The target was the putative pterin-4-alpha-carbinolamine dehydratase of Corynebacterium tapiri.

Target sequence: MPPRLRGMTAEDLGAFEEVDGLLVADFETTDFNQGVKFVVAIGEAADKADHHPDVLLAYNSVTVTLKSHDVDAITSRDHRMARTITELHSAL

Starting antibody Fv, numbered sequentially along each chain: VH: QVQLQQSGDDLVKPGASVKLSCKASGYSFTTNLIDWIKQRPGQGLEWIGRIGTGNGTTYYNEIFKGKATLTVDISSSTAYIQLSSLSSEDSAVYFCARTIRAFRGAPYWGQGTSVTVSS VL: DIQMTQSPASLSASVGETVTITCRTSGDIYGYLAWYQQKQGKSPQLLVYNANNLRDGVPSRFSGSGSVTQYTLKISSLQPEDFGNYYCQHGYNGPYTFGGGTKVEIK

Here is the predicted structure of the unmutated complex.
Amino acid sequence: MPPRLRGMTAEDLGAFEEVDGLLVADFETTDFNQGVKFVVAIGEAADKADHHPDVLLAYNSVTVTLKSHDVDAITSRDHRMARTITELHSAL
Amino acid sequence: QVQLQQSGDDLVKPGASVKLSCKASGYSFTTNLIDWIKQRPGQGLEWIGRIGTGNGTTYYNEIFKGKATLTVDISSSTAYIQLSSLSSEDSAVYFCARTIRAFRGAPYWGQGTSVTVSS
Amino acid sequence: DIQMTQSPASLSASVGETVTITCRTSGDIYGYLAWYQQKQGKSPQLLVYNANNLRDGVPSRFSGSGSVTQYTLKISSLQPEDFGNYYCQHGYNGPYTFGGGTKVEIK
């Protein structure tokens, strides 16, 4: 079993779920423009952390996928970004 | 572990309605997409529609509008399909499946519920 | 609505052969295509998502490819457990229709 506890709990994933080696989350939004604002905030956080998710913007949802592409696996960077993105969504 | 547990098989009379359930478990999330799929004996898969468990938003295949009604009980993470005005063409196995938007497909499927409409 | 044309409807092949199944779409689906395997009496199982991503636990002899309106599932070195029905499904815009299916029989 990979060591998963690096000072983190299940709540550290926020809205994210691990599926097939990816952290994925579907965030509800009220309209397309709220999604645009959310994606902009994600982009700013991703550039600051130098760790970038895949993001899909749809009419009333934003879908986010995290994996450390340089190692083709979930890492602590992914967990940290998952918490950050969850917090960004709750602040909308 | 995500699981989709469907209600037991039904034998129903023509003209009646039936309501099938699909209980999702093994998760903690804000959003769940449940698709319903019909498969007649010896036939292929036919997409009925999709419901978002977080907001109840539905999408239907046009050929099932008026036949199928999708609902959810958010507190129990249970999705339902009601089939109305049943005829022999409605005899089929009905699957629920959880779609993940990142996959644009369904990695989790229920076991199926068989509905038989007696002639 | 996007129409899905899957071919062949059935095929027979020997263990160890390589087979391909094709799914053609009536419009661009931008790679949003899934492949499913269904054994008799069982629920479908997702094999490939987004045209070419293999689901965890699916043997590497399965691969998906394609773009725009033509997609292919390839099974290299066919095994006895691979017989069954295969379906494509697009995930672009609803309705999210399935192909007609391909029955794979082992000779």
């Amino acid at each position: 079993m990979p060591p998963r506890l690096r000072g983190m709990t299940a709540e550290d994933l926020g809205a994210f779920e691990e599926v097939d080696g990816l952290l994925v989350a579907d965030f509800e939004t009220t309209d397309f423009n709220q999604g645009v604002k959310f994606v902009v905030a994600i982009g700013e956080a991703a550039d600051k952390a130098d760790h970038h998710p895949d993001v899909l913007l749809a009419y009333n949802s934003v879908t986010v996928t995290l994996k450390s592409h340089d190692v083709d696996a979930i890492t602590s960077r992914d967990h940290r970004m998952a918490r950050t993105i969850t917090e960004l969504h709750s602040a909308l | 572990q995500v699981q989709l547990q469907q209600s037991g098989d039904d034998l129903v009379k023509p003209g009646a309605s039936v309501k099938l359930s699909c209980k999702a478990s093994g998760y903690s999330f804000t959003t769940n997409l449940i698709d319903w799929i019909k498969q007649r004996p010896g036939q292929g898969l036919e997409w009925i529609g999709r419901i978002g468990t977080g907001n109840g938003t539905t999408y239907y295949n046009e050929i099932f509008k008026g036949k199928a009604t999708l609902t959810v009980d958010i507190s129990s993470s249970t999705a339902y399909i009601q089939l109305s005005s049943l005829s022999s063409e409605d005899s089929a196995v009905y699957f629920c499946a959880r779609t993940i938007r990142a996959f644009r497909g369904a990695p989790y499927w229920g076991q199926g519920t068989s509905v038989t409409v007696s002639s | 609505d996007i129409q899905m044309t899957q071919s062949p409807a059935s095929l027979s092949a020997s263990v160890g052969e390589t087979v391909t199944i094709t799914c053609r779409t009536s419009g661009d689906i931008y790679g949003y295509l899934a492949w499913y395997q269904q054994k008799q009496g069982k629920s479908p199982q997702l094999l490939v998502y987004n045209a070419n991503n293999l689901r965890d636990g699916v043997p590497s002899r399965f691969s998906g490819s394609g773009s725009v309106t033509q997609y292919t599932l390839k099974i290299s070195s066919l095994q006895p457990e691979d017989f069954g029905n295969y379906y494509c499904q697009h995930g672009y815009n609803g309705p999210y229709t399935f192909g007609g299916g391909t029955k794979v029989e082992i000779k």

All structures and outcomes described here were computed predictions, and none was measured in an experiment.

The first mutant combined VH T31I with VL R55M. In the starting design, which served as the template, VH T31 in CDR-H1 grazed target D26, while VL R55 in CDR-L2 lay against target D20 and formed a salt bridge with it. The mutant was predicted to bind worse and was set aside. It could not be placed reliably on the target, so its contacts were unknown. Methionine cannot pair with a carboxylate as arginine does, making the lost charge a plausible cause, although the isoleucine may have contributed.

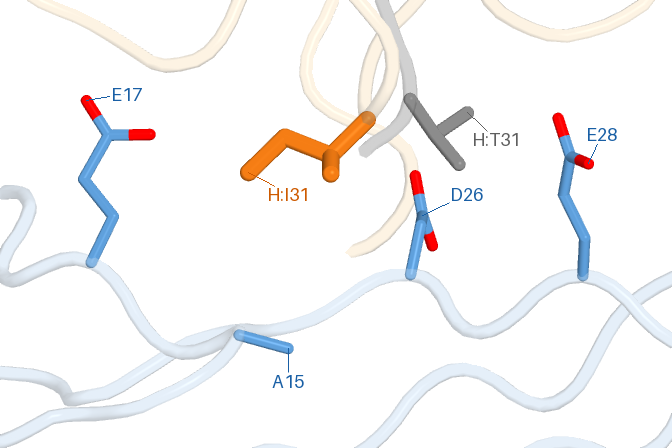
VH T31I near target A15, E17, D26 and E28, with the old side chain in gray, the new one in orange and target residues in blue. These views use one predicted model apiece and draw its polar contacts as dashes; the text goes by what most predictions agree on, which may be fewer bonds.

VH N55R/F103T changed two loops. N55 in CDR-H2 had lightly touched target E28 and N60, and F103 in CDR-H3 had rested on target V19 and D20. The modelled interaction got much weaker, and no dependable binding geometry emerged. A small, polar threonine probably covered the target valine poorly, but its effect could not be separated from the arginine's.

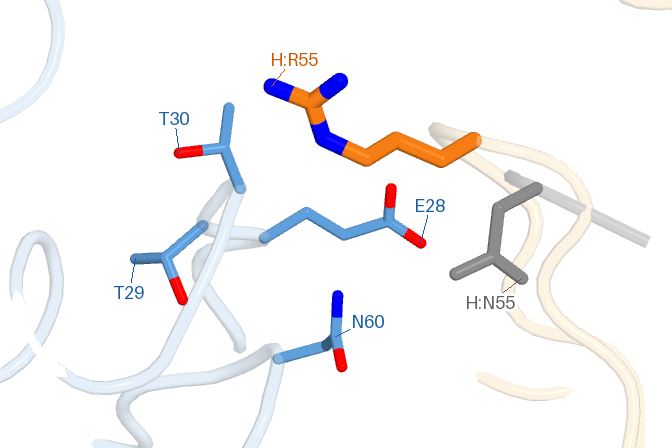
VH N55R beside target E28, T29, T30 and N60.

Next came VH G54R with VL D56L. The CDR-H2 glycine had just reached target E28. The CDR-L2 aspartate had lain against target D20, hydrogen bonding to it through the backbone while bringing two negative charges together. The pair was predicted to be harmless but offered no gain, so the template stayed. VH R54 formed a salt bridge with target E28, and VL L56 kept the packing and backbone bond without the repulsion. These contacts looked favorable and did not explain the lack of improvement.

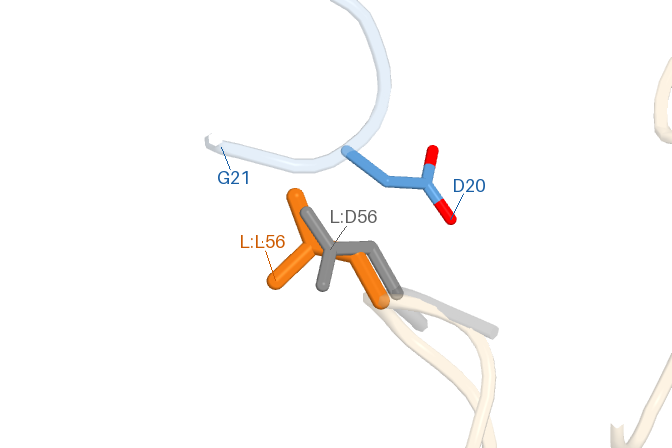
VL D56L next to target D20 and G21.

In VH T31S/F103L, the threonine near target D26 and the ring on target V19 and D20 both gave way to smaller residues. Predicted binding was about the same, and neither edit was kept. VH S31 hydrogen bonded to the backbone of target D26, while VH L103 held on to V19 but not D20. An aromatic ring thus seemed dispensable if a sizeable hydrophobic group remained, though the serine could have offset a loss.

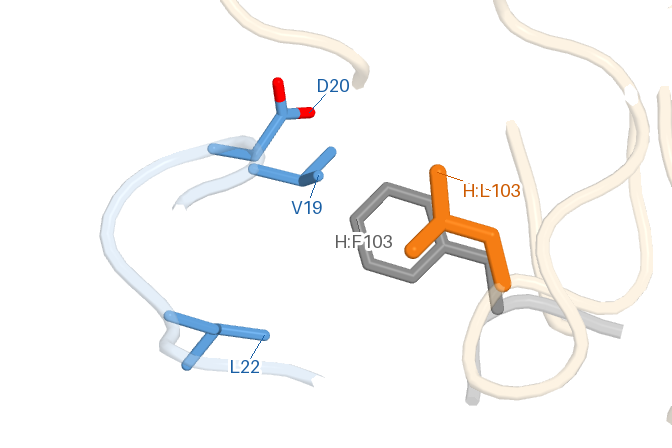
VH F103L with target V19, D20 and L22.

VH A102L was paired with VL Y49N. The CDR-H3 alanine had sat against target V24, and the framework tyrosine had brushed target D20 and L22. This combination was predicted to be severely damaging, and it yielded no trustworthy arrangement of the complex. Leucine may have been too large for a spot where a methyl group already met the target strand, or the tyrosine may have supported the neighboring loops.

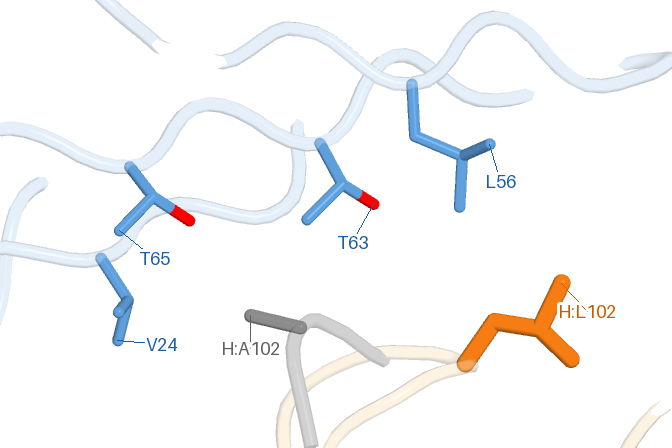
VH A102L laid onto the template's pose, with target V24, L56, T63 and T65.

VH R98V/R104Y replaced two arginines of CDR-H3. R98 had formed a salt bridge with target E17, whereas R104 had only skimmed target L56. The mutant was predicted to bind far worse, with its position on the target uncertain. Loss of the salt bridge was the likelier cause, since valine has neither the reach nor the charge to engage a glutamate, but neither edit was tested alone.

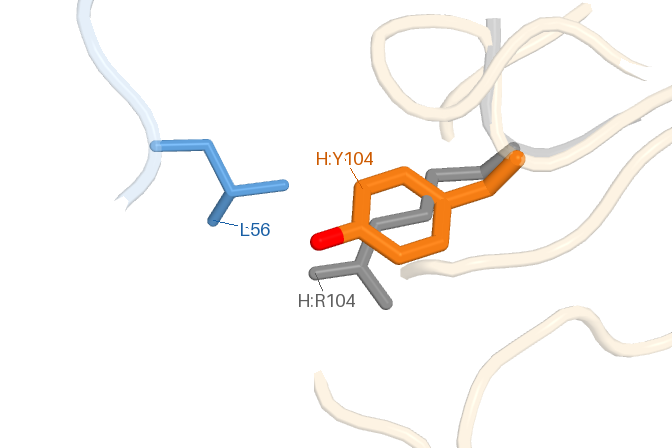
VH R104Y near target L56.

VH T31L/I100V enlarged the residue bordering target D26 and shortened a CDR-H3 residue that leaned on target V19. The modelled interaction became much weaker, leaving no contacts that could be read with confidence. Removing even one carbon can loosen a close hydrophobic fit. Leucine may also have suited the acidic surroundings of VH 31 poorly, in keeping with the earlier isoleucine mutant.

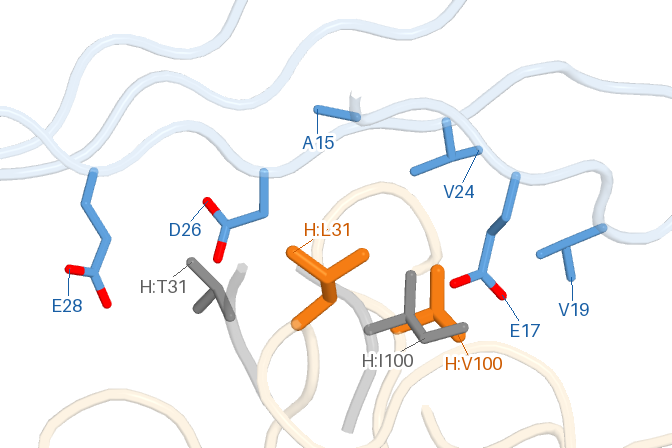
VH T31L/I100V among target A15, E17, V19, V24, D26 and E28.

VH G54L came with VL P95L. The glycine had been in marginal contact with target E28, and the CDR-L3 proline had made no lasting contact. The edits were predicted to be tolerated, without benefit, and were not adopted. VH L54 grazed target E28 and H89, and VL L95 stayed off the target. Elsewhere, VH N55 gained a hydrogen bond to target E28, VH I100 packing with V24, and VH R101 a backbone bond to D26. Added contacts evidently did not guarantee better predicted binding.

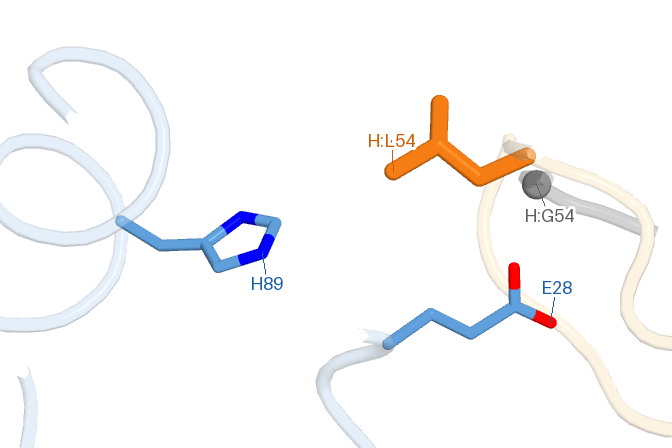
VH G54L with target E28 and H89, the old binder laid onto the new pose.

VH N55L/T57R altered CDR-H2 alone, where N55 had skirted target E28 and N60 and T57 had no persistent partner. This mutant was predicted to bind better and became the template. VH L55 packed against target E28 and bonded to it through the backbone, while VH R57 hydrogen bonded to the backbone of target T29 and T30. VH Y59 also gained a hydrogen bond to target N60, and VH R101 both packed against and bonded to target S61. Together the edits probably anchored CDR-H2 alongside CDR-H3, with the long arginine spanning a gap that threonine could not.

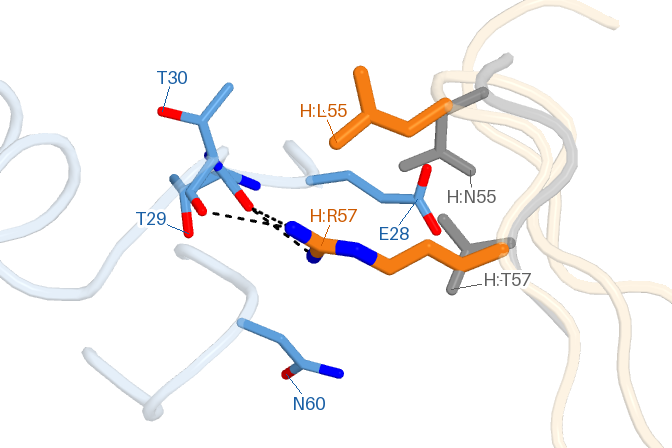
VH N55L/T57R with target E28, T29, T30 and N60, the old binder laid onto the new pose.

VH Y27H/T31N lay in CDR-H1, where Y27 had faintly touched target E17, and T31 target A15 and D26. The modelled interaction got stronger, and both edits entered the template. VH H27 still only grazed E17, while VH N31 extended its light contacts to target F27 and E28. Modest polar side chains may have suited this acidic edge, but such small contact changes did not account for the gain.

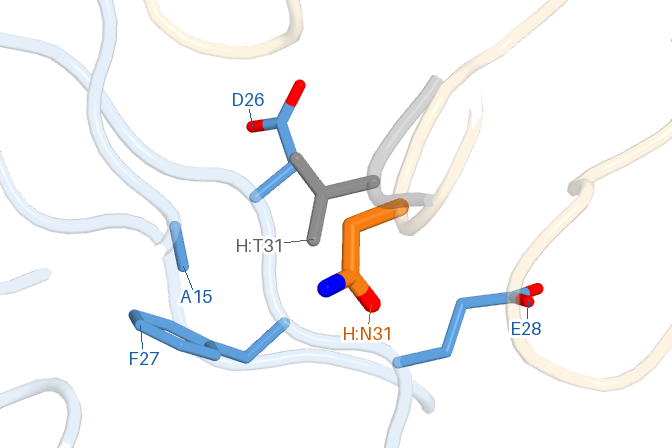
VH T31N beside target A15, D26, F27 and E28.

VH G54A was then combined with VL Y30S. The glycine had bordered target E28, and the CDR-L1 tyrosine had no regular contact. The pair was predicted to be advantageous and was carried forward. Neither new side chain added a contact, but VH R101 gained a salt bridge with target E28 as VH L55 lost its backbone bond to that residue. The benefit was presumably indirect, perhaps because alanine restricted the loop's flexibility without the bulk of leucine or arginine, although the serine could have mattered too.

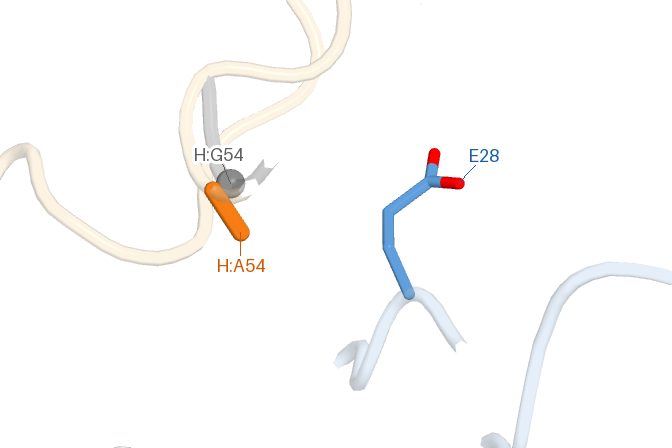
VH G54A next to target E28.

VH H27Y/A102I restored one tyrosine and enlarged the CDR-H3 alanine. In the current template, H27 packed against target E17 and A102 against target V24. The edits were predicted to be harmful. VH Y27 only brushed E17, while VH I102 reached both V24 and T63, and VH N31 settled on target F27. However, VH I100 lost V24, and VH R101 lost both its packing with T63 and its salt bridge to E28. The isoleucine may have gained its contact by crowding out its neighbors.

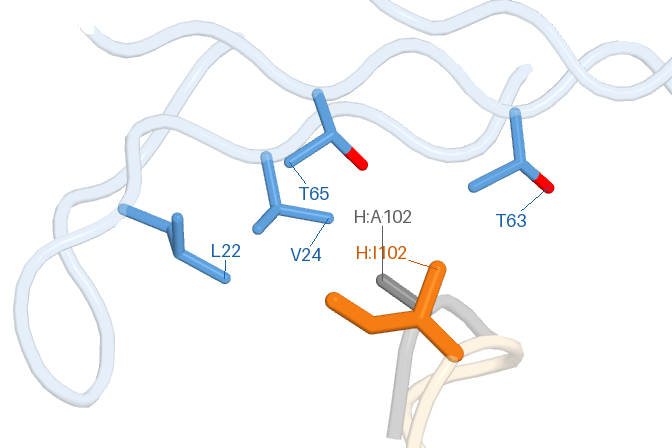
VH A102I among target L22, V24, T63 and T65.

VH H27Y was also tried with VL Y49V, replacing the histidine on target E17 and the framework tyrosine at the fringe of target D20. The mutant was predicted to bind worse than the template. Neither new residue kept a steady contact. The salt bridge from VH R101 to target E28 disappeared, as did the backbone bond from VL D56 to target D20, suggesting that the replaced residues had helped to position others.

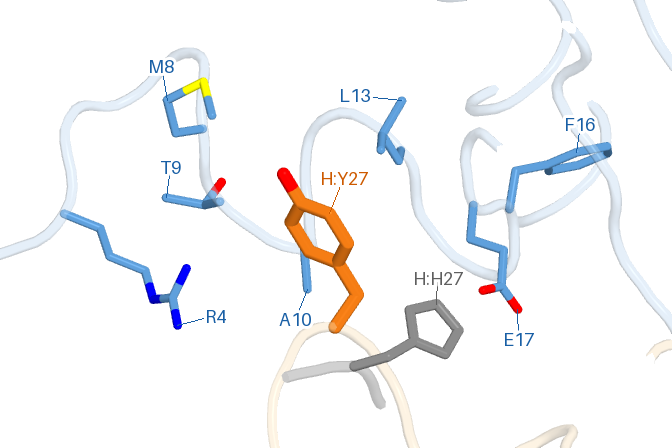
VH H27Y with target R4, M8, T9, A10, L13, F16 and E17.

VH H27Y/A106L joined the same edit at target E17 to one at a CDR-H3 alanine with no stable target contact. The modelled interaction weakened. VH Y27 scarcely reached E17, VH L106 found no partner, and VH R101 again lost its salt bridge to target E28. That loss recurred in all three mutants carrying H27Y, which pointed to histidine as the better fit, although each had a second edit.

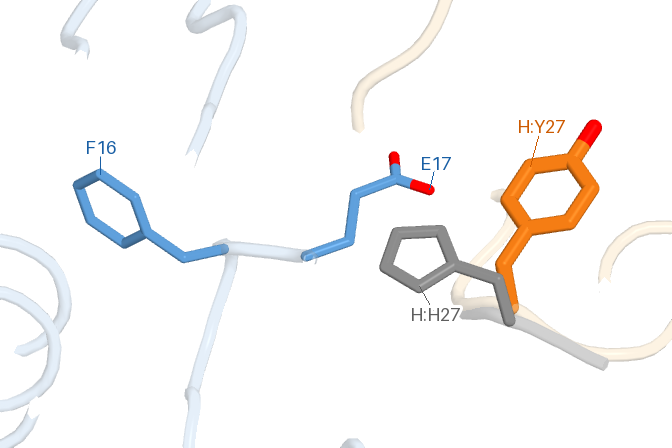
VH H27Y beside target F16 and E17.

VH R98N/A102P replaced the arginine that paired with target E17 and the alanine that met target V24. The mutant was predicted to bind far worse, and no reliable placement on the target was found. Asparagine is short and uncharged, so it could not have kept the salt bridge, while proline may have distorted the backbone of CDR-H3. Either edit could have been responsible.

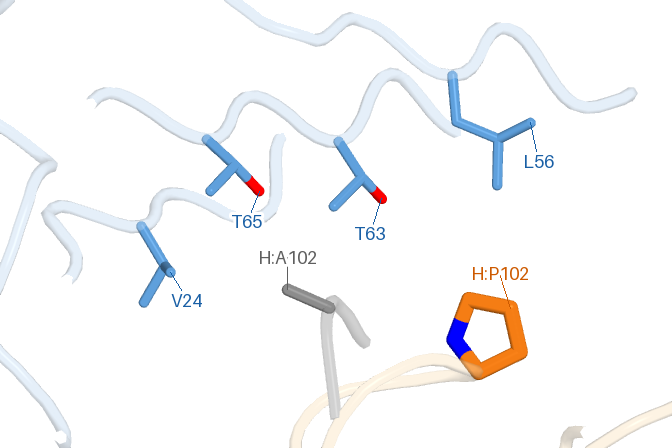
VH A102P laid onto the template's pose, with target V24, L56, T63 and T65.

VH N32L/A102I changed a CDR-H1 asparagine that had no consistent contact, along with the alanine on target V24. Predicted binding was worse. VH L32 remained off the target, and VH H27 gained packing with target F16 and a hydrogen bond to its backbone. Once more VH I102 touched target V24 and T63, while VH I100 lost V24 and VH R101 lost T63. The repeated exchange supported the idea that bulk here displaced the rest of the loop.

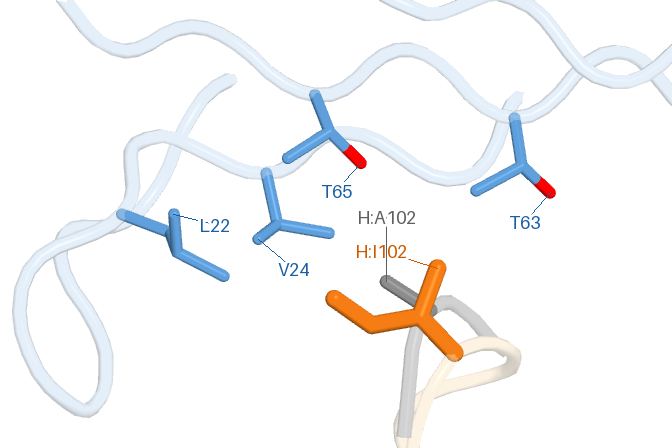
VH A102I with target L22, V24, T63 and T65.

VH R98N/F103Y exchanged the arginine paired with target E17 and added a hydroxyl to the ring on target V19 and D20. The modelled interaction got much weaker, and the complex was too uncertain for contacts to be assigned. Every mutant lacking VH R98 had fared this way, which suggested that its salt bridge mattered, although the hydroxyl may also have fitted poorly.

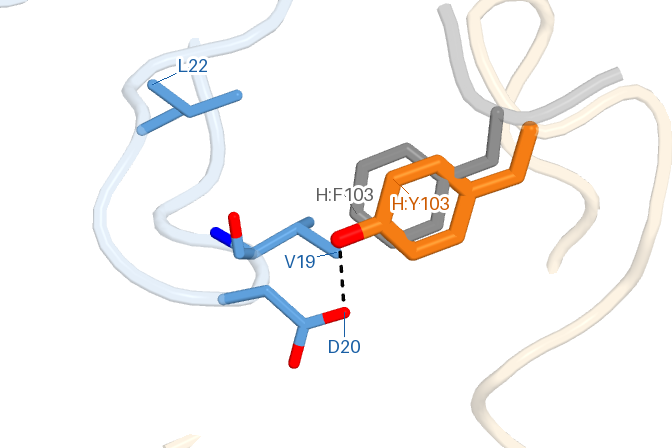
VH F103Y next to target V19, D20 and L22.

The best design overall carried VH Y27H/T31N/G54A/N55L/T57R and VL Y30S. It was predicted to bind far better than the starting design, with moderate confidence in the modelled interface.

Final design: VH: QVQLQQSGDDLVKPGASVKLSCKASGHSFTNNLIDWIKQRPGQGLEWIGRIGTALGRTYYNEIFKGKATLTVDISSSTAYIQLSSLSSEDSAVYFCARTIRAFRGAPYWGQGTSVTVSS VL: DIQMTQSPASLSASVGETVTITCRTSGDISGYLAWYQQKQGKSPQLLVYNANNLRDGVPSRFSGSGSVTQYTLKISSLQPEDFGNYYCQHGYNGPYTFGGGTKVEIK

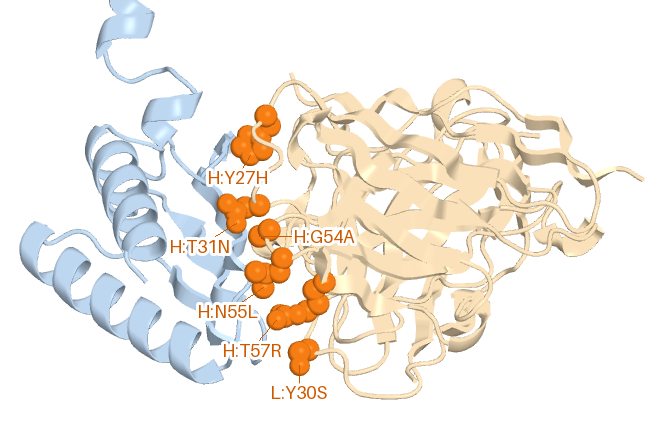
The whole final complex, with the target in pale blue, the binder in pale orange and the side chains that differ from the start as orange spheres.

Against this target, the predictions favored a close hydrophobic fit flanked by positive charges. CDR-H3 covered target V19 and V24 with isoleucine at VH 100, a small alanine at VH 102 and a large nonpolar side chain at VH 103, where leucine seemed able to stand in for phenylalanine. Arginines met the surrounding acids: VH R98 paired with target E17, VH R57 and R101 with target E28, and VL R55 with target D20. At the edges, the preferred residues were histidine at VH 27, a modest polar side chain at VH 31, alanine at VH 54 and leucine at VH 55, which lay on target E28 and T30 while VH Y59 hydrogen bonded to target E28 and N60.

The predictions argued against removing the charge at VH 98 or VL 55, putting bulk or proline at VH 102, shortening VH I100 or VL Y49, and placing threonine at VH 103, tyrosine at VH 27 or a large hydrophobic residue at VH 31. Because the edits always came in pairs, each preference at a single position remained an inference.